Side-chain changes in a nanobody designed against a nuclear transport factor 2 family protein

The target is a nuclear transport factor 2 family protein from Prosthecobacter sp.

Target sequence: MKTTPPQVLSDYFAAVNDGRTDDAAACFSADALVHDESHDHQGREVIRAWMEETTLKYHPKVVVTQIQDVGRAFAATGMVSGTFPGSPLQFDYTFTVSGEEISHLSIR

Starting nanobody binder, numbered sequentially along the chain: EVQLVESGGGLVQAGGSLGLSCSASGLTLGDSLTGWYRQAPGKQREFVARISGSGFTSYADTVKGRFTISRDNAKNTVYLQMNSLKPEDTAVYYCSSRTKSDDRYWGQGTLVTVSS

Predicted complex (target, then binder):
């Protein structure tokens, strides 16, 4: 029923969970955009720095409960634990993927 | 000048094995994201396997358990060991490497034909 999600999505979550920030950043295209609630992070190096800071501050672990092909993107639901208030929290991810690279990621 | 040169392609019977090599000059594969992609006639090029600069490997579902990617940093070479080959694996196999500065290079490809 569901199409198999691109492997790059699994690689992204695994790298985040392992604290492998350079590998996580390598999943993005050079000009990728991450929209994180009210902030944009434009470009792979900016995204890498954001992920490194987030990892150091919150030590997040994500359990992906669902990934779904929604036509022009992939929607994922993750339960994220970390050292932030209210942990664990559910976050909704929307990925746009081109050529086994993430070009856009929105986290709500 | 950057070059990626694939070798090892050929004709093999279904169920057989074949090893591909990708040798690089002008860039260091241990510092880049290097992988194998394939394109069958009339189809889009598809991801097969990749190895990161840190050595982590990733595979398309269609090849997991049958194919193994590895890197020899001393030889500046990436390998793809293909076992349990099927006719569906018939394609031109391309080596590709993306540097941290986002330059991407492709080899010219090596043909793998799997006969039934």
């Amino acid at each position: 029923m569901k199409t198999t999600p691109p492997q790059v999505l699994s690689d992204y979550f695994a790298a985040v969970n392992d604290g492998r920030t350079d590998d996580a950043a390598a999943c993005f295209s050079a000009d990728a955009l991450v929209h994180d609630e009210s902030h944009d992070h434009q470009g792979r190096e900016v995204i890498r720095a954001w992920m490194e800071e987030t990892t150091l501050k919150y030590h997040p672990k994500v359990v992906v409960t669902q990934i779904q092909d929604v036509g022009r993107a992939f929607a994922a639901t993750g339960m994220v634990s970390g050292t932030f208030p209210g942990s664990p929290l559910q976050f909704d991810y929307t990925f746009t993927v081109s050529g086994e690279e993430i070009s856009h990621l929105s986290i709500r | 000048e950057v070059q990626l040169v694939e070798s090892g392609g050929g004709l093999v019977q279904a169920g057989g094995s074949l090893g591909l090599s990708c040798s690089a000059s002008g860039l260091t594969l241990g510092d880049s994201l290097t992988g194998w992609y394939r394109q069958a006639p009339g189809k889009q090029r598809e991801f097969v396997a990749r190895i990161s600069g840190s050595g982590f490997t990733s595979y398309a579902d269609t090849v997991k358990g049958r194919f193994t990617i590895s890197r020899d940093n001393a030889k500046n070479t990436v390998y793809l060991q293909m076992n349990s080959l099927k006719p569906e694996d018939t394609a031109v196999y391309y080596c590709s490497s993306r540097t941290k500065s986002d330059d991407r290079y492709w080899g010219q490809g090596t043909l793998v034909t799997v006969s039934s």

All structures and outcomes described here are computational predictions, and none has been tested in the laboratory.

Round 1 introduces S52I and R98S into the starting binder, and predicted affinity decreases sharply. Originally, Ser52 in CDR2 hydrogen-bonds to target Asp23. Arg98 in CDR3 forms a salt bridge with target Glu101 and a hydrogen bond to the Ala26 backbone, despite lying near the like-charged Arg44. The variant cannot be placed reliably on the target, perhaps because isoleucine has no hydroxyl and serine lacks arginine's charge and reach.

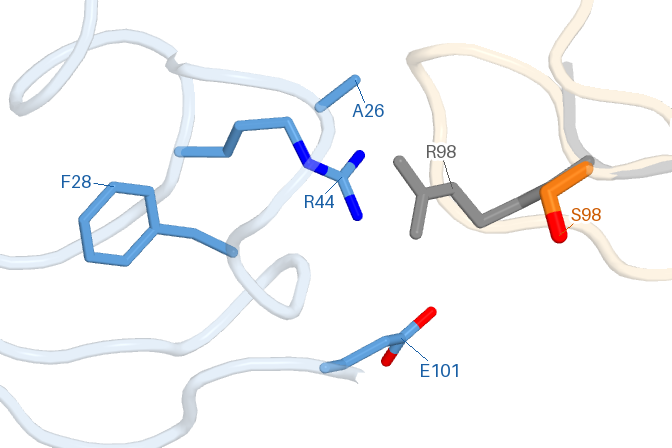
R98S overlaid on the earlier pose near target Ala26, Arg44 and Glu101, with the old side chain gray, the new one orange and target residues blue. Each close-up shows one of several predicted models, with close polar atoms joined by dashes; only those that persist from model to model count as bonds in the text.

Round 2 returns to the starting design with G30S and S58M, a pair strongly disfavored by the calculation. Binder Gly30 in CDR1 has no lasting contact with the target, whereas Ser58 in CDR2 donates a hydrogen bond to target Asp11. Methionine cannot supply that bond, which may be why no dependable pose emerges.

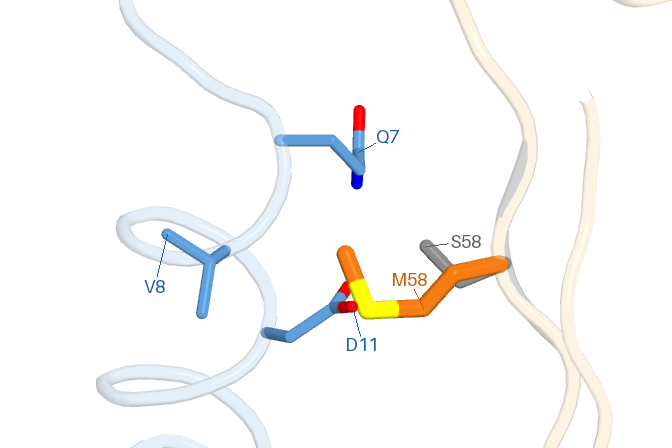
S58M overlaid on the earlier pose near target Gln7, Val8 and Asp11.

In round 3, S58G with R98W is predicted to be very harmful. Glycine removes the binder hydroxyl that meets target Asp11, and tryptophan puts a bulky, neutral ring where arginine pairs with target Glu101. Either loss could account for the poorly defined complex.

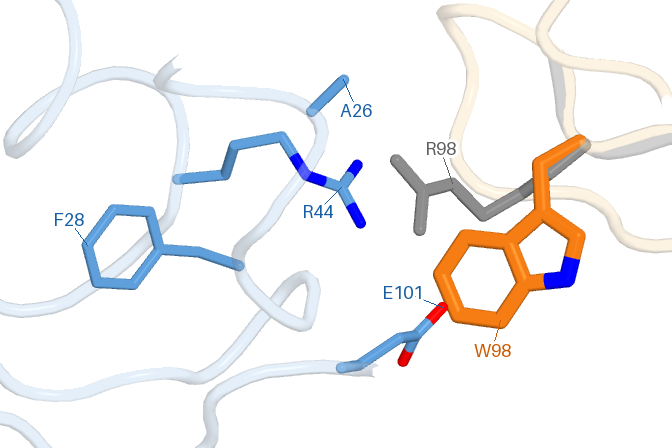
R98W overlaid on the earlier pose near target Ala26, Arg44 and Glu101.

Round 4 combines S52K and F56G, and predicted affinity decreases steeply. Lysine might seem a good partner for target Asp23, but it is much longer than the serine that bonds there. Glycine, meanwhile, removes the CDR2 ring that rests against target Arg20. With no trustworthy pose, the two effects cannot be separated.

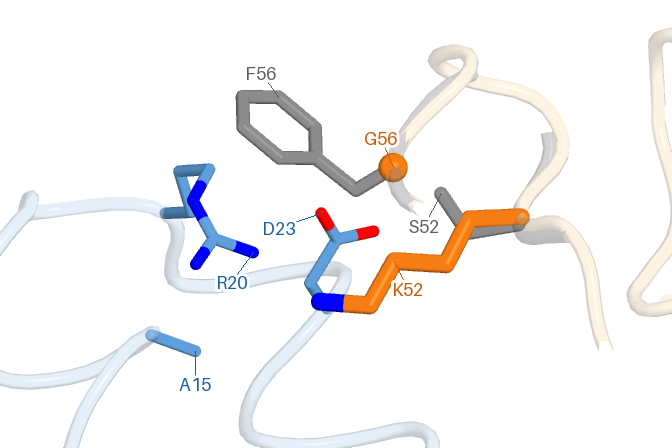
S52K and F56G overlaid on the earlier pose near target Ala15, Arg20 and Asp23.

The calculation strongly disfavors the changes of round 5, F56D and R98D, and leaves the binder's placement uncertain. Aspartate could in principle attract target Arg20 and Arg44. However, it gives up the aromatic surface of binder Phe56 and, at position 98, would set a negative charge near target Glu101.

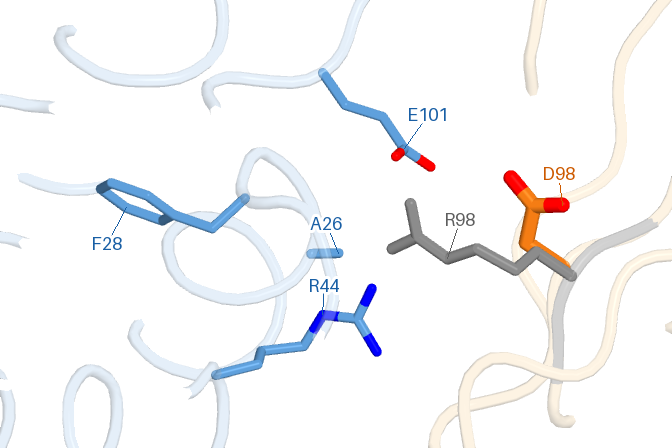
R98D overlaid on the earlier pose near target Ala26, Arg44 and Glu101.

Round 6 makes D102Y and R104Y in CDR3, with a large decrease in predicted affinity. In the starting binder, Asp102 lies against target Ala30 and forms a salt bridge with Arg44, while Arg104 pairs with target Glu101. Neutral tyrosines cannot keep these ion pairs, a plausible reason why the variant finds no settled pose.

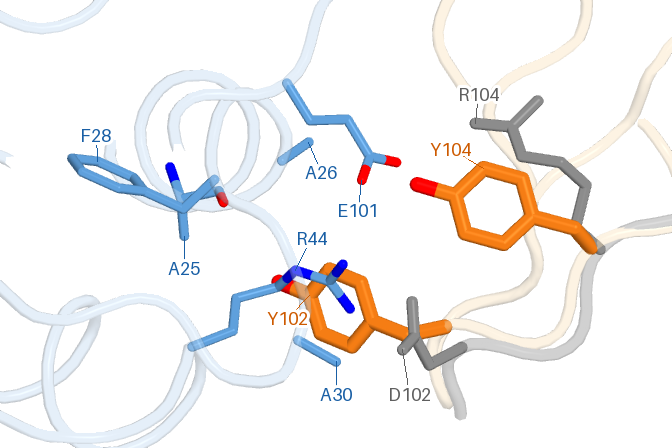
D102Y and R104Y overlaid on the earlier pose near target Ala30, Arg44 and Glu101.

For round 7, G30S is paired with S58L, and the combination is predicted to be severely harmful. The pose is again unreliable. Like methionine, leucine offers a nonpolar group to the carboxylate of target Asp11, although G30S accompanies both changes and may share the blame.

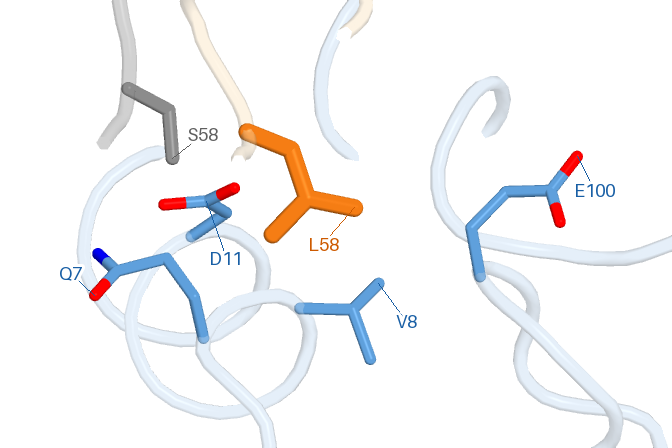
S58L near target Gln7, Val8, Asp11 and Glu100.

Round 8 tests F56D and S58Q, which the calculation disfavors by a wide margin. The binder loses its ring beside target Arg20. Glutamine can donate hydrogen bonds, but may be too long to reach target Asp11 as serine does. The predicted complex is too uncertain to check this.

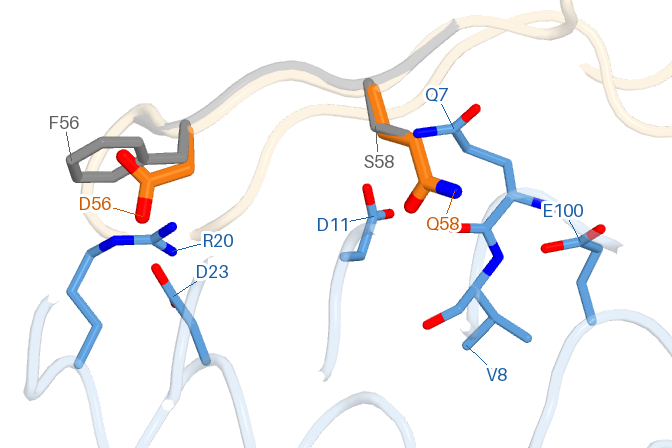
S58Q and F56D overlaid on the earlier pose near target Gln7, Asp11, Arg20 and Asp23.

With R50M and K100G in round 9, predicted affinity decreases greatly and no credible pose remains. Binder Arg50 in CDR2 forms salt bridges with target Asp11 and Glu100, whereas binder Lys100 in CDR3 makes no persistent contact. Removing the charge that joins these acidic target residues is the likelier cause.

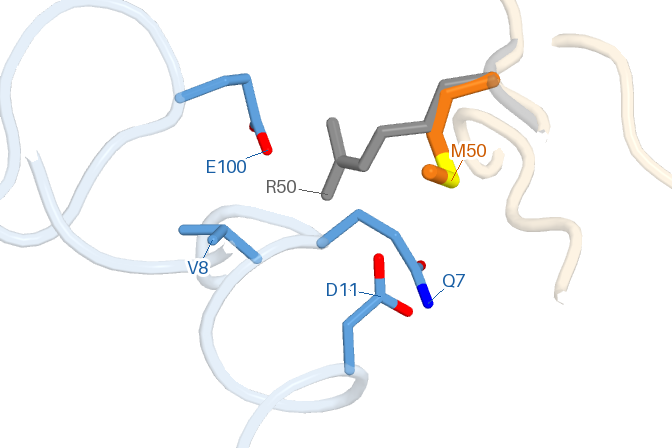
R50M overlaid on the earlier pose near target Gln7, Val8, Asp11 and Glu100.

Round 10 brings together S52I and G55S, which are predicted to be highly harmful and leave the pose unresolved. Isoleucine again removes the hydrogen bond to target Asp23. Binder Gly55 has no stable contact to lose, but replacing a loop glycine could alter the shape of CDR2.

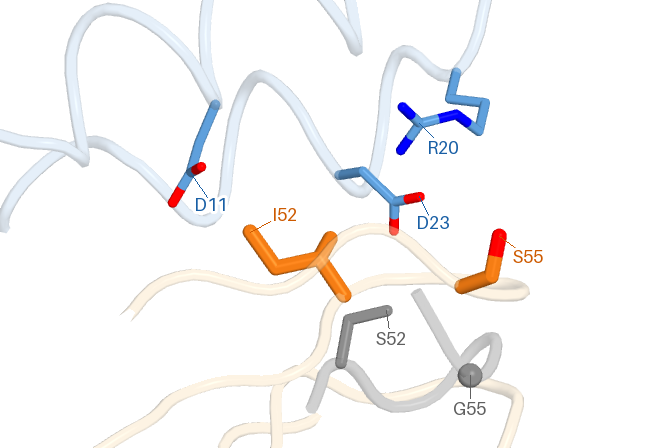
S52I and G55S near target Asp11, Arg20 and Asp23.

In round 11, R50K and D102N are heavily disfavored by the calculation, with no well-defined complex. Lysine keeps the charge facing target Asp11 and Glu100 but lacks arginine's broad guanidinium group. Asparagine keeps the shape of aspartate but loses the charge that pairs with target Arg44.

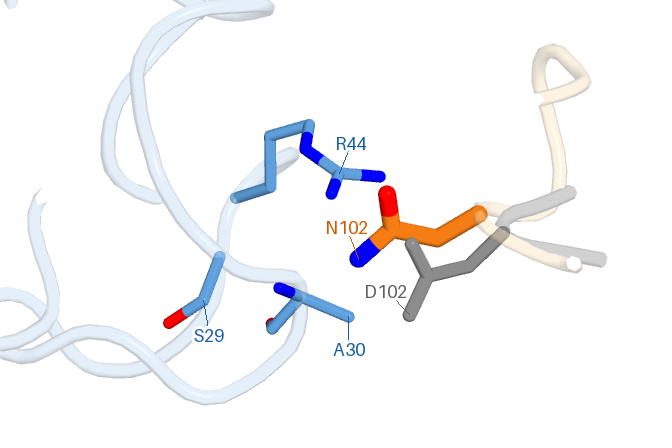
D102N overlaid on the earlier pose near target Ser29, Ala30 and Arg44.

Round 12 applies S52H and F56Y, and predicted affinity increases. Binder His52 lies against target Asp23 in place of the serine hydrogen bond, so that bond is evidently not essential. Binder Tyr56 keeps the contact that phenylalanine makes with target Arg20. Flat rings with polar groups may suit this charged surface, though neither change can be credited alone. Both are carried forward in the best design so far.

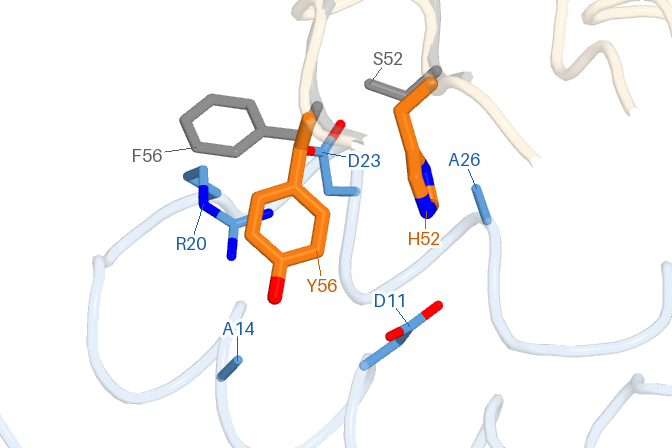
F56Y and S52H near target Asp11, Ala14, Arg20, Asp23 and Ala26.

Round 13 adds L33V and S58A to that design, and predicted affinity decreases drastically. Binder Leu33 in CDR1 only grazes target Ala26, while Ser58 now sits against target Gln7 as well as bonding to Asp11. Losing the hydroxyl may explain why the pose becomes doubtful, although valine could also disturb CDR1.

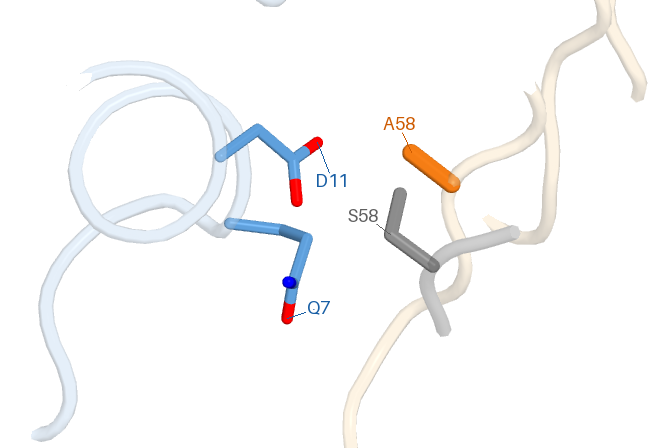
S58A near target Gln7 and Asp11.

The changes in round 14, H52Y and S58N, are favored by the calculation. Where histidine meets only target Asp23, binder Tyr52 lies against Asp11, Asp23, Ala26 and Cys27 and hydrogen-bonds to Asp11. Binder Asn58 keeps the bond to target Asp11, rests against that residue and adds hydrogen bonds to Gln7 and Ser10. Elsewhere, binder Tyr56 gains contact with target Asp11 and Ala14, and framework Asp61 bonds to target Gln7. The larger ring and compact amide appear to fit this helical surface more fully, and the variant becomes the best design so far.

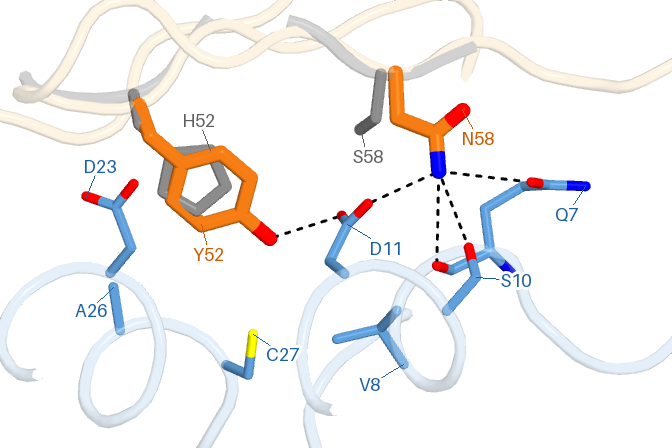
H52Y and S58N near target Gln7, Ser10, Asp11, Asp23, Ala26 and Cys27.

Round 15 makes R50K and Y56H, a pair predicted to be very harmful relative to the round 14 design. Binder Lys50 preserves the salt bridges with target Asp11 and Glu100 but loses arginine's contact with Val8. Binder His56 still meets target Arg20 but no longer covers Asp11 and Ala14. The result suggests that close packing matters here in addition to charge.

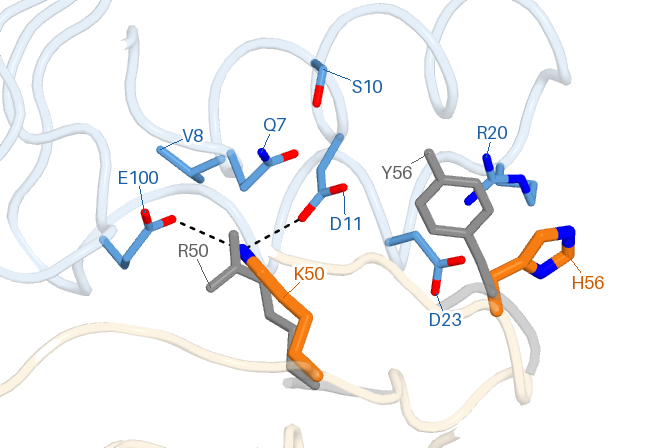
R50K and Y56H near target Val8, Asp11, Arg20 and Glu100.

In round 16, G53T and R104K are predicted to be helpful. Binder Thr53 in CDR2 only brushes target Asp23, as glycine does, and Lys104 keeps arginine's salt bridge with target Glu101. These contacts do not explain the gain. Both changes are retained in the best design so far.

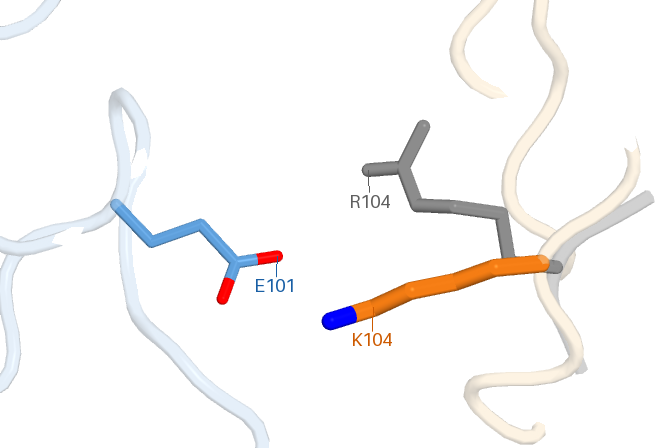
R104K beside target Glu101.

Round 17 tries Y52E and S54F on this design, and predicted affinity decreases sharply, with no reliable pose. Glutamate replaces the binder's well-packed tyrosine with a negative charge near target Asp11 and Asp23, which probably repel it. Phenylalanine also removes the hydrogen bond from binder Ser54 in CDR2 to Asp23.

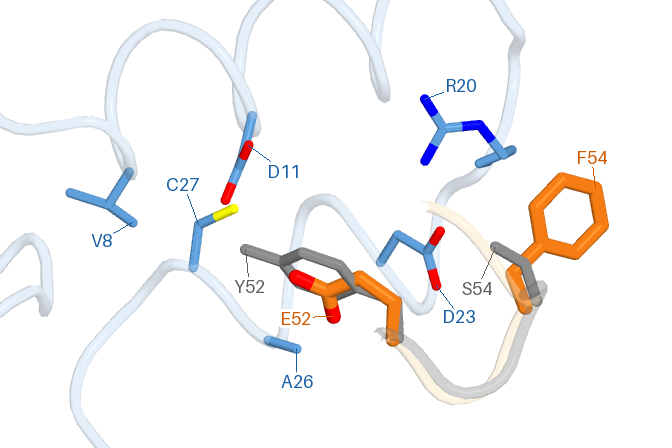
Y52E and S54F overlaid on the earlier pose near target Asp11, Arg20, Asp23 and Ala26.

Round 18 pairs S54F with Y56E, and the calculation strongly disfavors the variant, whose placement is unclear. The bond to target Asp23 is again forfeited. Glutamate might attract target Arg20, but it lacks the ring that covers Ala14 and would lie near Asp11. Since S54F never appears alone, its own cost is unknown.

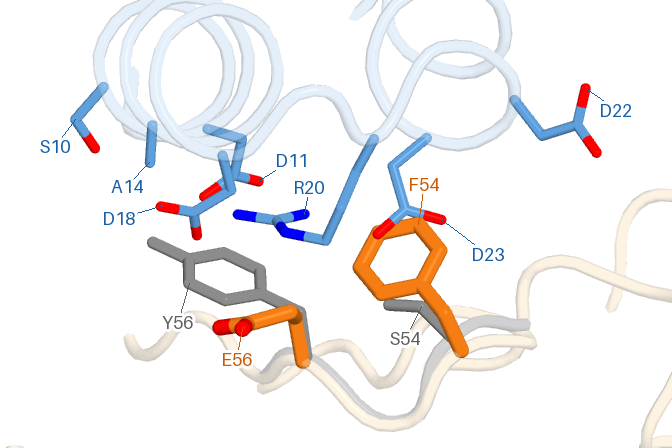
Y56E and S54F overlaid on the earlier pose near target Asp11, Ala14, Arg20 and Asp23.

The best design overall is that of round 16, which differs from the start by S52Y, G53T, F56Y, S58N and R104K. Its predicted affinity is far higher than that of the starting binder, and its interface is modelled with confidence.

Final binder sequence: EVQLVESGGGLVQAGGSLGLSCSASGLTLGDSLTGWYRQAPGKQREFVARIYTSGYTNYADTVKGRFTISRDNAKNTVYLQMNSLKPEDTAVYYCSSRTKSDDKYWGQGTLVTVSS

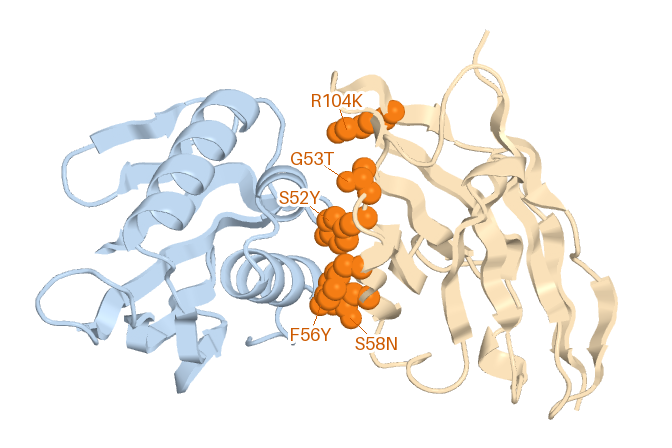
The whole final complex, with the target pale blue, the binder pale orange and the side chains that differ from the start as orange spheres.

Against this target, the predictions favor a CDR2 that surrounds Asp11 and Asp23 with hydrogen-bond donors and aromatic rings. Binder position 50 is best served by arginine, which links target Asp11 and Glu100 and contacts Val8. Tyrosine suits position 52, reaching target Asp11, Asp23, Ala26 and Cys27, and position 56, spanning Asp11, Ala14 and Arg20. Small polar side chains complete the patch, with Ser54 bonding to target Asp23 and Asn58 to Gln7, Ser10 and Asp11. From the binder framework, Phe47 lies against target Gln7 and Glu100, and Asp61 bonds to Gln7.

In CDR3, the predictions favor complementary charges: arginine at 98 and lysine or arginine at 104 for target Glu101, and aspartate at 102 for target Arg44. They disfavor variants that neutralize or reverse these charges, replace Arg50 even with lysine, put isoleucine or a charged residue at 52, or put phenylalanine at 54. The same holds for glycine, histidine or an acidic residue at 56, and for glycine, glutamine or a nonpolar side chain at 58. Because every round makes two changes, these preferences for individual positions remain inferences.